The target is a glyoxalase from Sediminitomix flava: MLDQRESIRPEIPRAVVRSNMTEAEQFQNKTLRPIAKMQHSLLIAVFQDYLEKKKHVVYHLSEKIFNEYLENTFAKDIAFRSHLKGLIIGHFTMEEYSFYISNNSEINKRITNLLKERLRSSREEFVK

The starting binder is a nanobody, with both chains numbered sequentially: EVQLVESGGGLVQAGGSLRLSCVASGITISTRIMAWYRQPPGNERDWVATIARSGTDYADSVKGRFTVSRDNAKNTLYLQMNSLEPEDTATYYCWDILNQIWGQGTLVTVSS

Modelled complex:
């Protein structure tokens, strides 16, 4: 196989893959977490640009209210949610993509949750 | 067309109290992240308080003295200001975090 996408992904020591996990859990740890980590700086930049273009004032939000903002934004702004998911899905191999379309609903939920978690944990990048 | 109309400002002595109101139309405030800002004379707007479904937050300078609340039946946001100090003098604005339009605000003057 000449698809080298897997070779550029970081290792995630705590994202172990075990035989007692569901296939979706294995996919999350093997594929989604490494890609999300690889894309971290780009995800931050995309969200900063989003906030600037929408003129959403978030710099004063506490962690709890910032989380509410993220939940609302991911639930309501389909274009933004799709944009961020594309940053993850665009790094799938063809085998990974085949698994994704066969498990679309479940994997979409996991991608979305990982994106929100990563932005939530990076709150300081969006508040002063 | 979102409209936020602030009222309740006036002249008050230091140590006094005042309640500001913000009547909203075009949005339902109970589902929004709403905030109060203030602009002291000759200065930039500063954040005062935020209210959301998940809770409320206050700037350090007003904690314990100001309380934000809302009346969903009247679609109205309130700011109760107690123990007012001269440095609280400002034009006060309410704000929907998604709204990009500022209203005229309501002026609060605290005399010593």

All structures and binding changes described here were predicted by computer, not measured in the lab.

## Candidate 1: Ile33 and Ser54

Carrying Ile33→Lys and Ser54→Ala, the binder was predicted to be far weaker than the parent sequence. In CDR1, Ile33 had rested against the target's helical Ile65, Glu68 and Tyr69, while Ser54 in CDR2 hydrogen-bonded to target Lys64 and Glu68. No reliable complex emerged, perhaps because a charge entered a greasy patch or a useful hydroxyl disappeared.

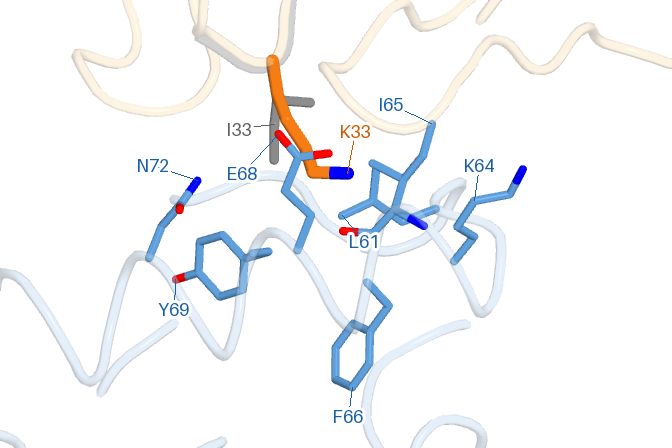
Ile33→Lys laid onto the parent's pose near target Ile65, Glu68 and Tyr69, with the old side chain gray, the new orange and the target blue. Throughout, dashed lines are the polar contacts of just the one model drawn; the text follows the consensus of the predictions, so the two can differ.

## Candidate 2: Ile97 and Leu98

With Ile97→Arg and Leu98→Thr, predicted binding was severely compromised. These CDR3 residues had covered a target loop, Ile97 touching Val57 and Leu61, and Leu98 touching His56. The model could not place the mutant confidently, and the lost hydrophobic cover may be why.

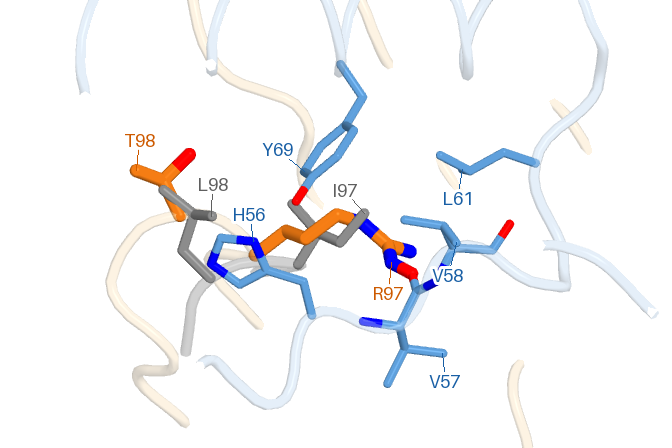
Ile97→Arg and Leu98→Thr beside target His56, Val57 and Leu61.

## Candidate 3: Ser54 and Gly55

The modelled effect of Ser54→Thr and Gly55→Arg on target engagement was a large reduction. Gly55 had only grazed target Ile65, and threonine retains serine's hydroxyl, yet the pose became uncertain. This CDR2 turn may have little room for bigger residues.

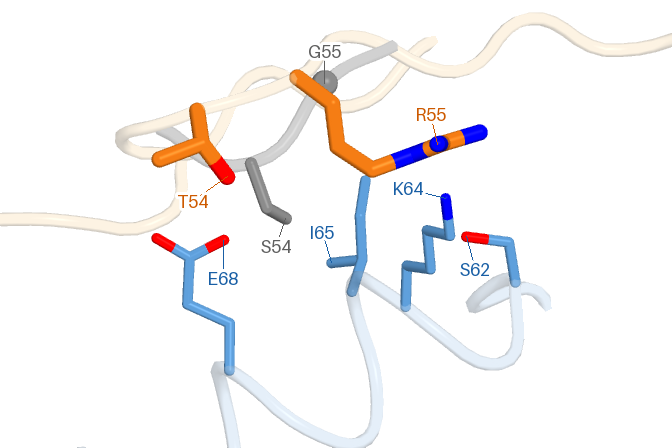
Ser54→Thr and Gly55→Arg near target Lys64, Ile65 and Glu68.

## Candidate 4: Thr56 and Gln100

Carrying Thr56→Leu and Gln100→Leu, the binder was expected to match the parent, which was retained. Position 56 just brushed target Ile65 either way. Leu100 still leaned on target Lys55 but lost glutamine's hydrogen bond to the target Lys54 backbone, suggesting that bond was dispensable.

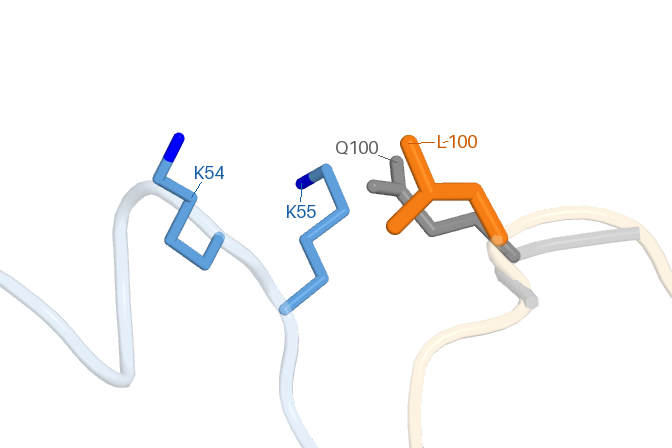
Gln100→Leu beside target Lys54 and Lys55.

## Candidate 5: Arg53 and Gln100

With Arg53→Val and Gln100→Asn, predicted binding improved, and this became the parent sequence. Val53 gave up arginine's salt bridge to target Glu68 but kept the backbone hydrogen bond. Asn100 stayed against target Lys55 without bonding to Lys54. Binder Ile97 shifted from target Leu61 to Tyr69, and some other packing was lost, so the contacts do not readily explain the gain.

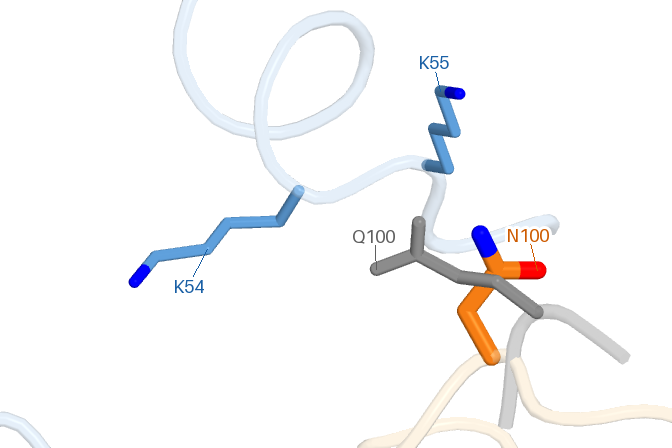
Gln100→Asn beside target Lys54 and Lys55.

## Candidate 6: Ile33 and Asn100

For Ile33→Val and Asn100→Arg, computed engagement fell sharply. The shorter Val33 no longer reached target Tyr69, and Arg100 brought a positive charge close to target Lys54. Binder Tyr37 also lost its hydrogen bond to target His60. Poorer packing and repulsion could both have contributed.

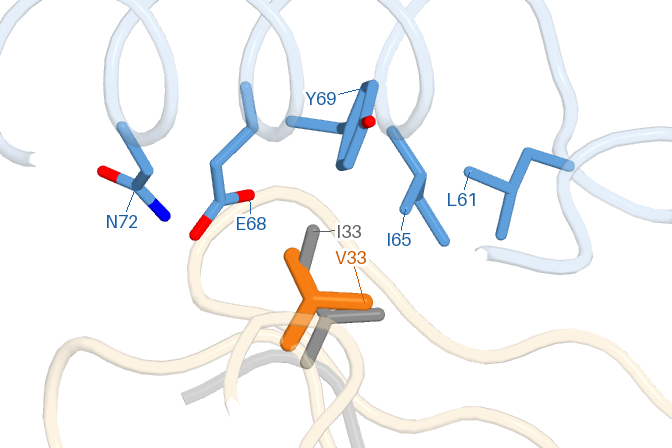
Ile33→Val facing target Ile65, Glu68 and Tyr69.

## Candidate 7: Arg32 and Ala52

Carrying Arg32→Glu and Ala52→Tyr, the binder was modelled as much weaker, with no dependable pose. Arg32 had sat near the like-charged target Lys76, so glutamate looked reasonable there. Ala52, however, had nestled against target Ile65, where a tyrosine ring may not fit.

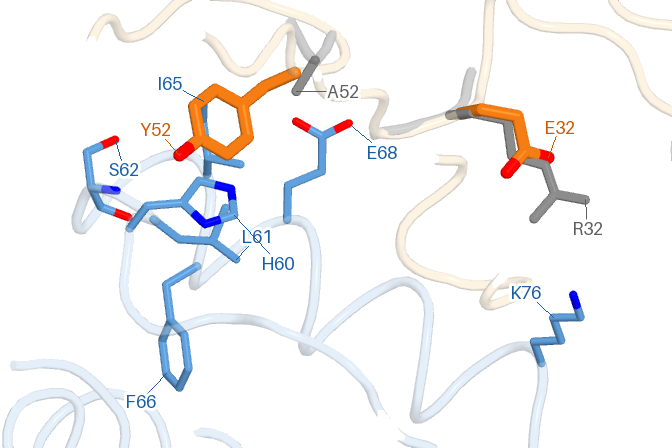
Ala52→Tyr and Arg32→Glu laid onto the parent's pose, with target Ile65 and Lys76.

## Candidate 8: Asp57 and Asn100

With Asp57→Ser and Asn100→Trp, binding was predicted to suffer badly. Asp57 had hydrogen-bonded to target Ser62, which the shorter serine hardly reached. Trp100, despite its size, made less contact with target Lys55 than asparagine had.

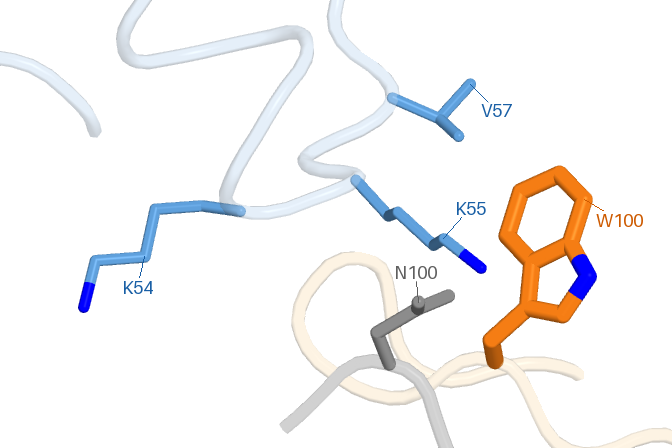
Asn100→Trp near target Lys54, Lys55 and Val57.

## Candidate 9: Ser54 and Trp95

The predicted effect of Ser54→Leu and Trp95→Ile was a steep drop in engagement. Leu54 lay against target Lys64 and Glu68 and bonded through the backbone, but lacked serine's side-chain bond to Glu68. In CDR3, Ile95 lost tryptophan's contact with target Val57, and binder Ile97 left target Tyr69.

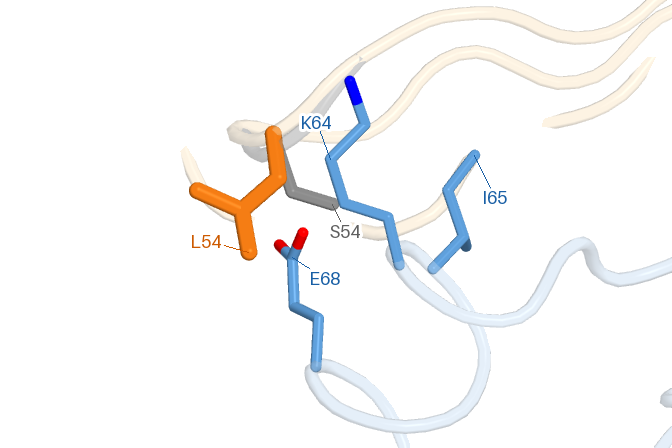
Ser54→Leu beside target Lys64, Ile65 and Glu68.

## Candidate 10: Gly55 and Asn100

Carrying Gly55→Asn and Asn100→Phe, the binder was expected to be far weaker. Phe100 kept the contact with target Lys55, and Asn55 gained hydrogen bonds to target Glu68. But binder Ser54 lost its side-chain bond to Glu68, and binder Thr50 its bond to target His60. The new contacts seem to have displaced established ones.

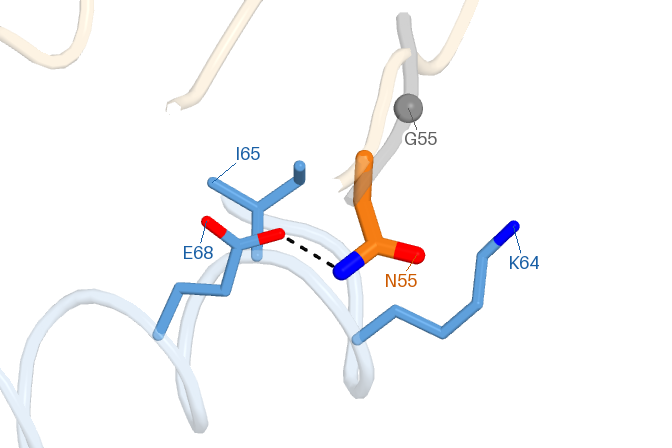
Gly55→Asn beside target Lys64, Ile65 and Glu68.

## Candidate 11: Thr50 and Ser54

With Thr50→Phe and Ser54→Asn, modelled binding was heavily impaired and the placement unreliable. In CDR2, Thr50 had both hydrogen-bonded to target His60 and touched Ile65. Phenylalanine cannot make that bond and may crowd the site, though Asn54 could also have upset the fit at target Glu68.

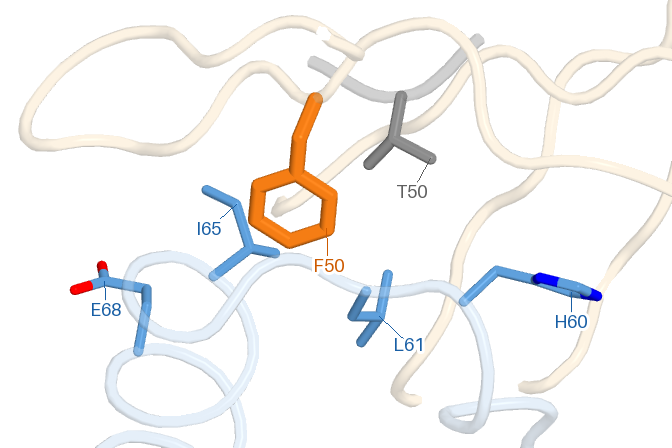
Thr50→Phe near target His60 and Ile65.

## Candidate 12: Asp57 and Ile97

For Asp57→Gln and Ile97→Tyr, computed engagement was reduced. The longer Gln57 reached the backbone of target His60 and Ser62. Tyr97 made a backbone bond to target His56 but lost isoleucine's packing against Tyr69, while binder Tyr37 lost its bond to His60.

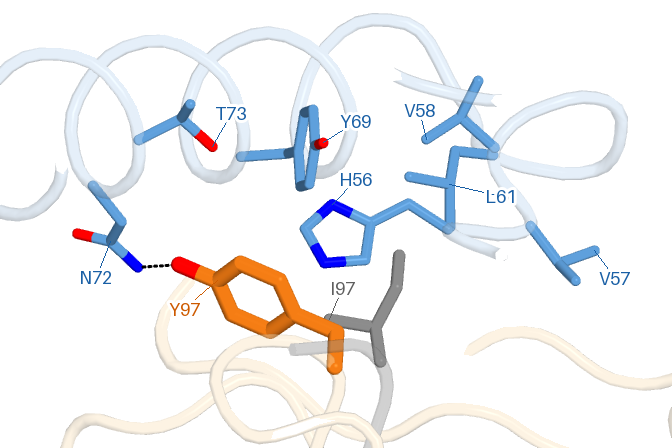
Ile97→Tyr among target His56, Leu61 and Tyr69.

## Candidate 13: Arg32 and Asp57

Carrying Arg32→Gln and Asp57→Gln, the binder was predicted to be about as strong as the parent, which stayed in place. Gln32 removed the like charge near target Lys76 without forming a lasting contact. Gln57 again bonded to the target backbone at His60 and Ser62. Its apparent tolerance here makes Tyr97 the likelier problem in candidate 12.

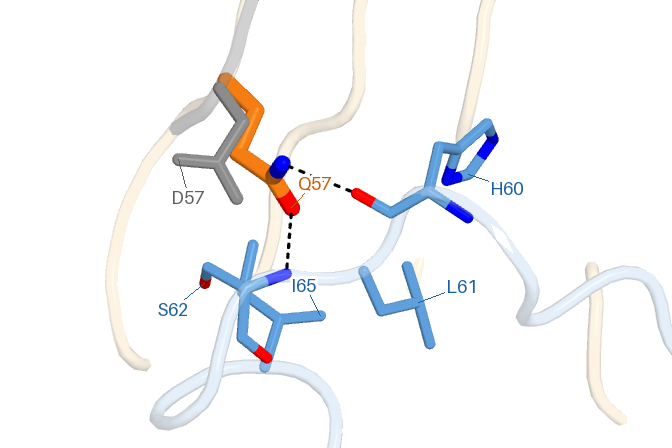
Asp57→Gln alongside target His60, Leu61 and Ser62.

## Candidate 14: Thr31 and Gly55

With Thr31→Phe and Gly55→Phe, predicted binding deteriorated greatly, leaving no trustworthy pose. Thr31 in CDR1 had only skimmed target Glu68 and Asn72, and Gly55 had skimmed Ile65. Light contact need not mean spare room, particularly at a glycine, which allows backbone shapes other residues resist.

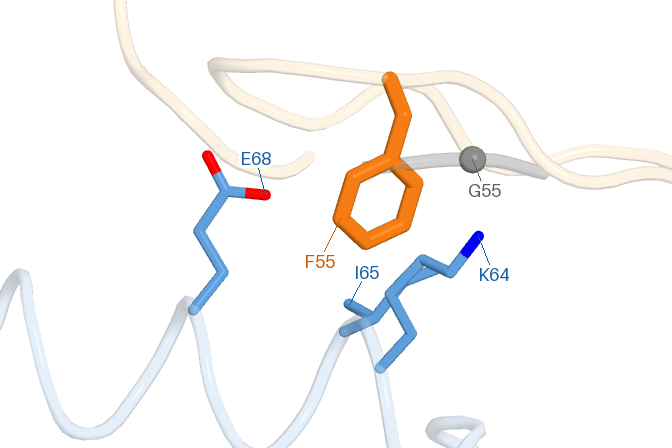
Gly55→Phe near target Lys64, Ile65 and Glu68.

## Candidate 15: Ile33 and Ser54

The expected effect of Ile33→Asp and Ser54→Arg was a major loss of engagement, and the model found no convincing complex. Aspartate would replace hydrophobic contact with target Ile65 and Tyr69 with a negative charge near Glu68. Arginine might pair with Glu68, but would also bring bulk and positive charge toward target Lys64.

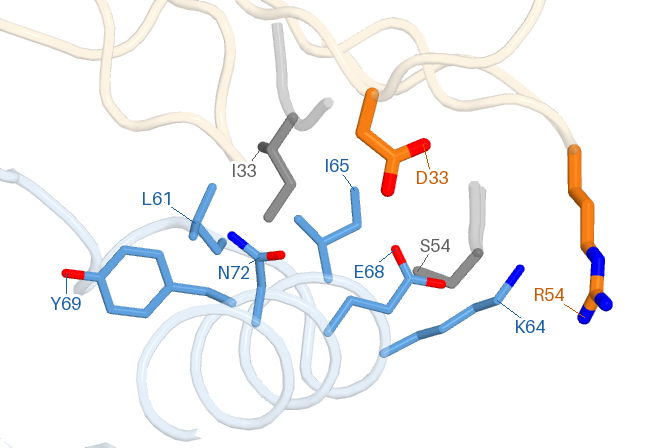
Ile33→Asp and Ser54→Arg near target Lys64, Ile65, Glu68 and Tyr69.

## Candidate 16: Val53 and Gly55

Carrying Val53→Thr and Gly55→Lys, the binder was modelled as weaker. Thr53 added a side-chain hydrogen bond to target Glu68, and Lys55 lay against target Lys64 and Ile65. These extra contacts do not explain the decline, although every candidate replacing Gly55 fared worse than its parent.

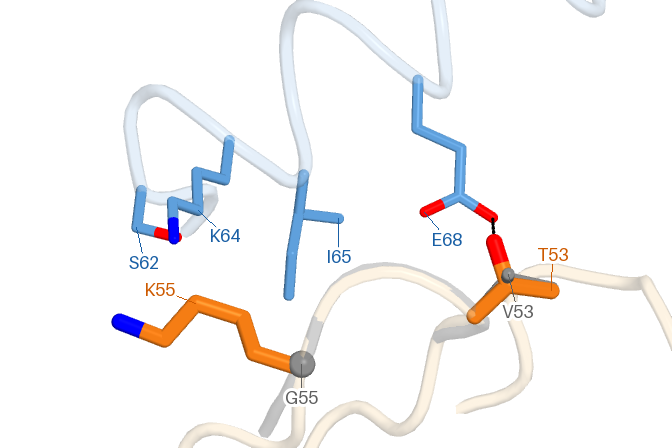
Gly55→Lys and Val53→Thr beside target Lys64, Ile65 and Glu68.

## Candidate 17: Thr31 and Leu98

With Thr31→Phe and Leu98→Gln, predicted binding was essentially untouched, and neither mutation was kept. Phe31 remained peripheral, which points toward Phe55 as the trouble in candidate 14. Gln98 preserved leucine's backbone bond to target His56 and its packing on Tyr69, and added a hydrogen bond to target Thr73 without evident benefit.

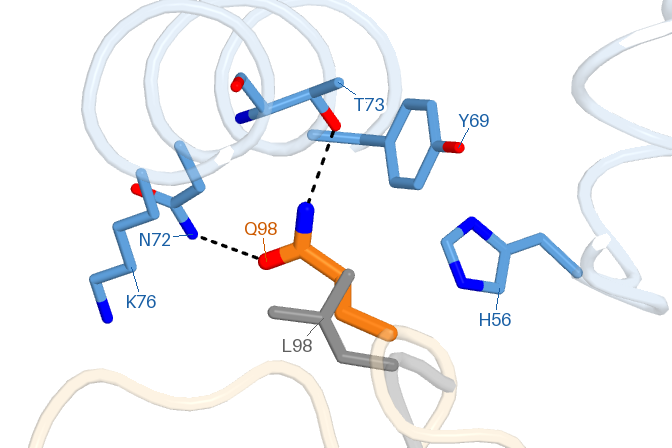
Leu98→Gln among target His56, Tyr69 and Thr73.

## Candidate 18: Arg32 and Trp95

For Arg32→Asp and Trp95→Lys, computed engagement improved, making this the new parent sequence. Asp32 removed the like charge near target Lys76, though it scarcely touched that residue. Lys95 kept tryptophan's contact with target Val57 and added a hydrogen bond to the target Lys55 backbone. The binder's framework also engaged further, Tyr37 meeting target Val57 and Trp47 meeting Tyr59. Either mutation may have helped.

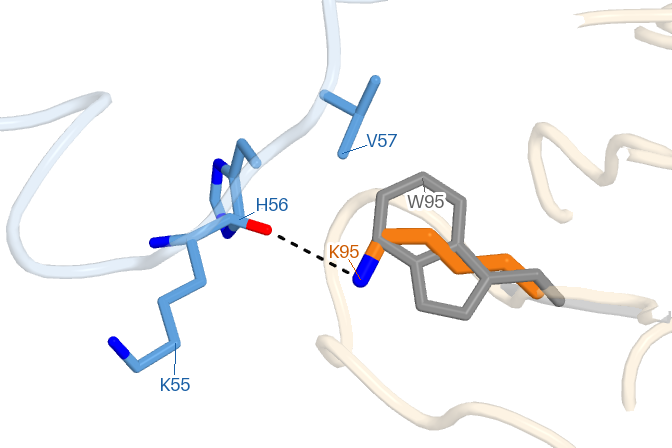
Trp95→Lys beside target Lys55, His56 and Val57.

## Candidate 19: Val53 and Lys95

Carrying Val53→Lys and Lys95→Trp, the binder was predicted to be weaker. Lys53 kept the backbone bond to target Glu68 but formed no salt bridge. Trp95 touched target His56 and Val57, while the bond to target Lys55 and the newly gained framework contacts vanished. This suggests Lys95 supported them, although Lys53 may share responsibility for the decline.

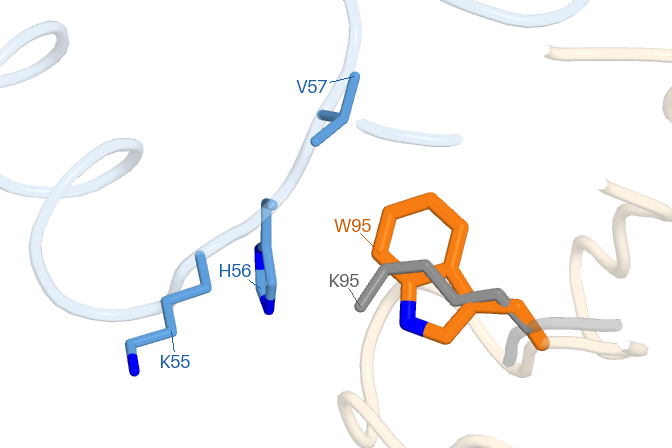
Lys95→Trp beside target Lys55, His56 and Val57.

## The final design

Candidate 18 was the best overall, combining Arg32→Asp, Arg53→Val, Trp95→Lys and Gln100→Asn. Its modelled interface was confident, and it was predicted to bind far better than the starting nanobody.

Its sequence was: EVQLVESGGGLVQAGGSLRLSCVASGITISTDIMAWYRQPPGNERDWVATIAVSGTDYADSVKGRFTVSRDNAKNTLYLQMNSLEPEDTATYYCKDILNNIWGQGTLVTVSS

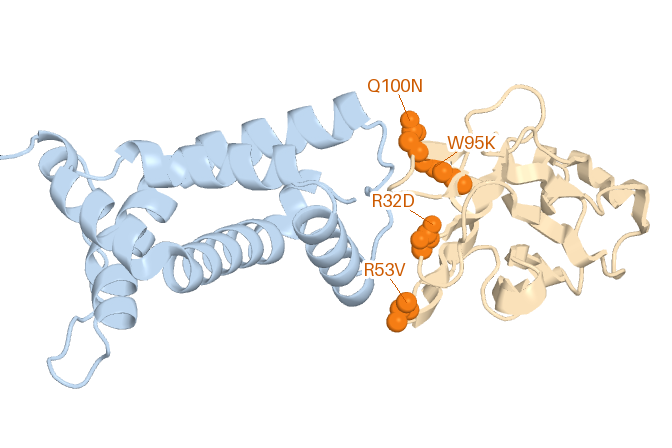
The whole final complex, with the target pale blue, the binder pale orange and side chains that differ from the start as orange spheres.

## What this target wants

Mutations came in pairs, so preferences at single positions are inferences. Against the target helix bearing Lys64, Ile65, Glu68 and Tyr69, the predictions favor a close fit from the binder: hydrophobic Ile33, small Ala52, the hydroxyl of Ser54 and glycine at 55. Valine suffices at 53, where the backbone supplies the bond to Glu68.

Along the target loop from Lys54 to Ser62, they favor binder Tyr37, Trp47 and Thr50 around His60, with aspartate or glutamine at 57 to reach Ser62. In CDR3, Lys95 offers both a chain to rest on target Val57 and a backbone-seeking amine. Ile97 and leucine or glutamine at 98 cover target His56 and Tyr69, and a modest, uncharged residue suits position 100.

The predictions argue against charge at binder positions 33 and 97, bulk at 50, 52, 54 and 55, and positive side chains facing target Lys54 or Lys76. They also discourage trading established contacts for new ones, since added hydrogen bonds often brought no predicted gain.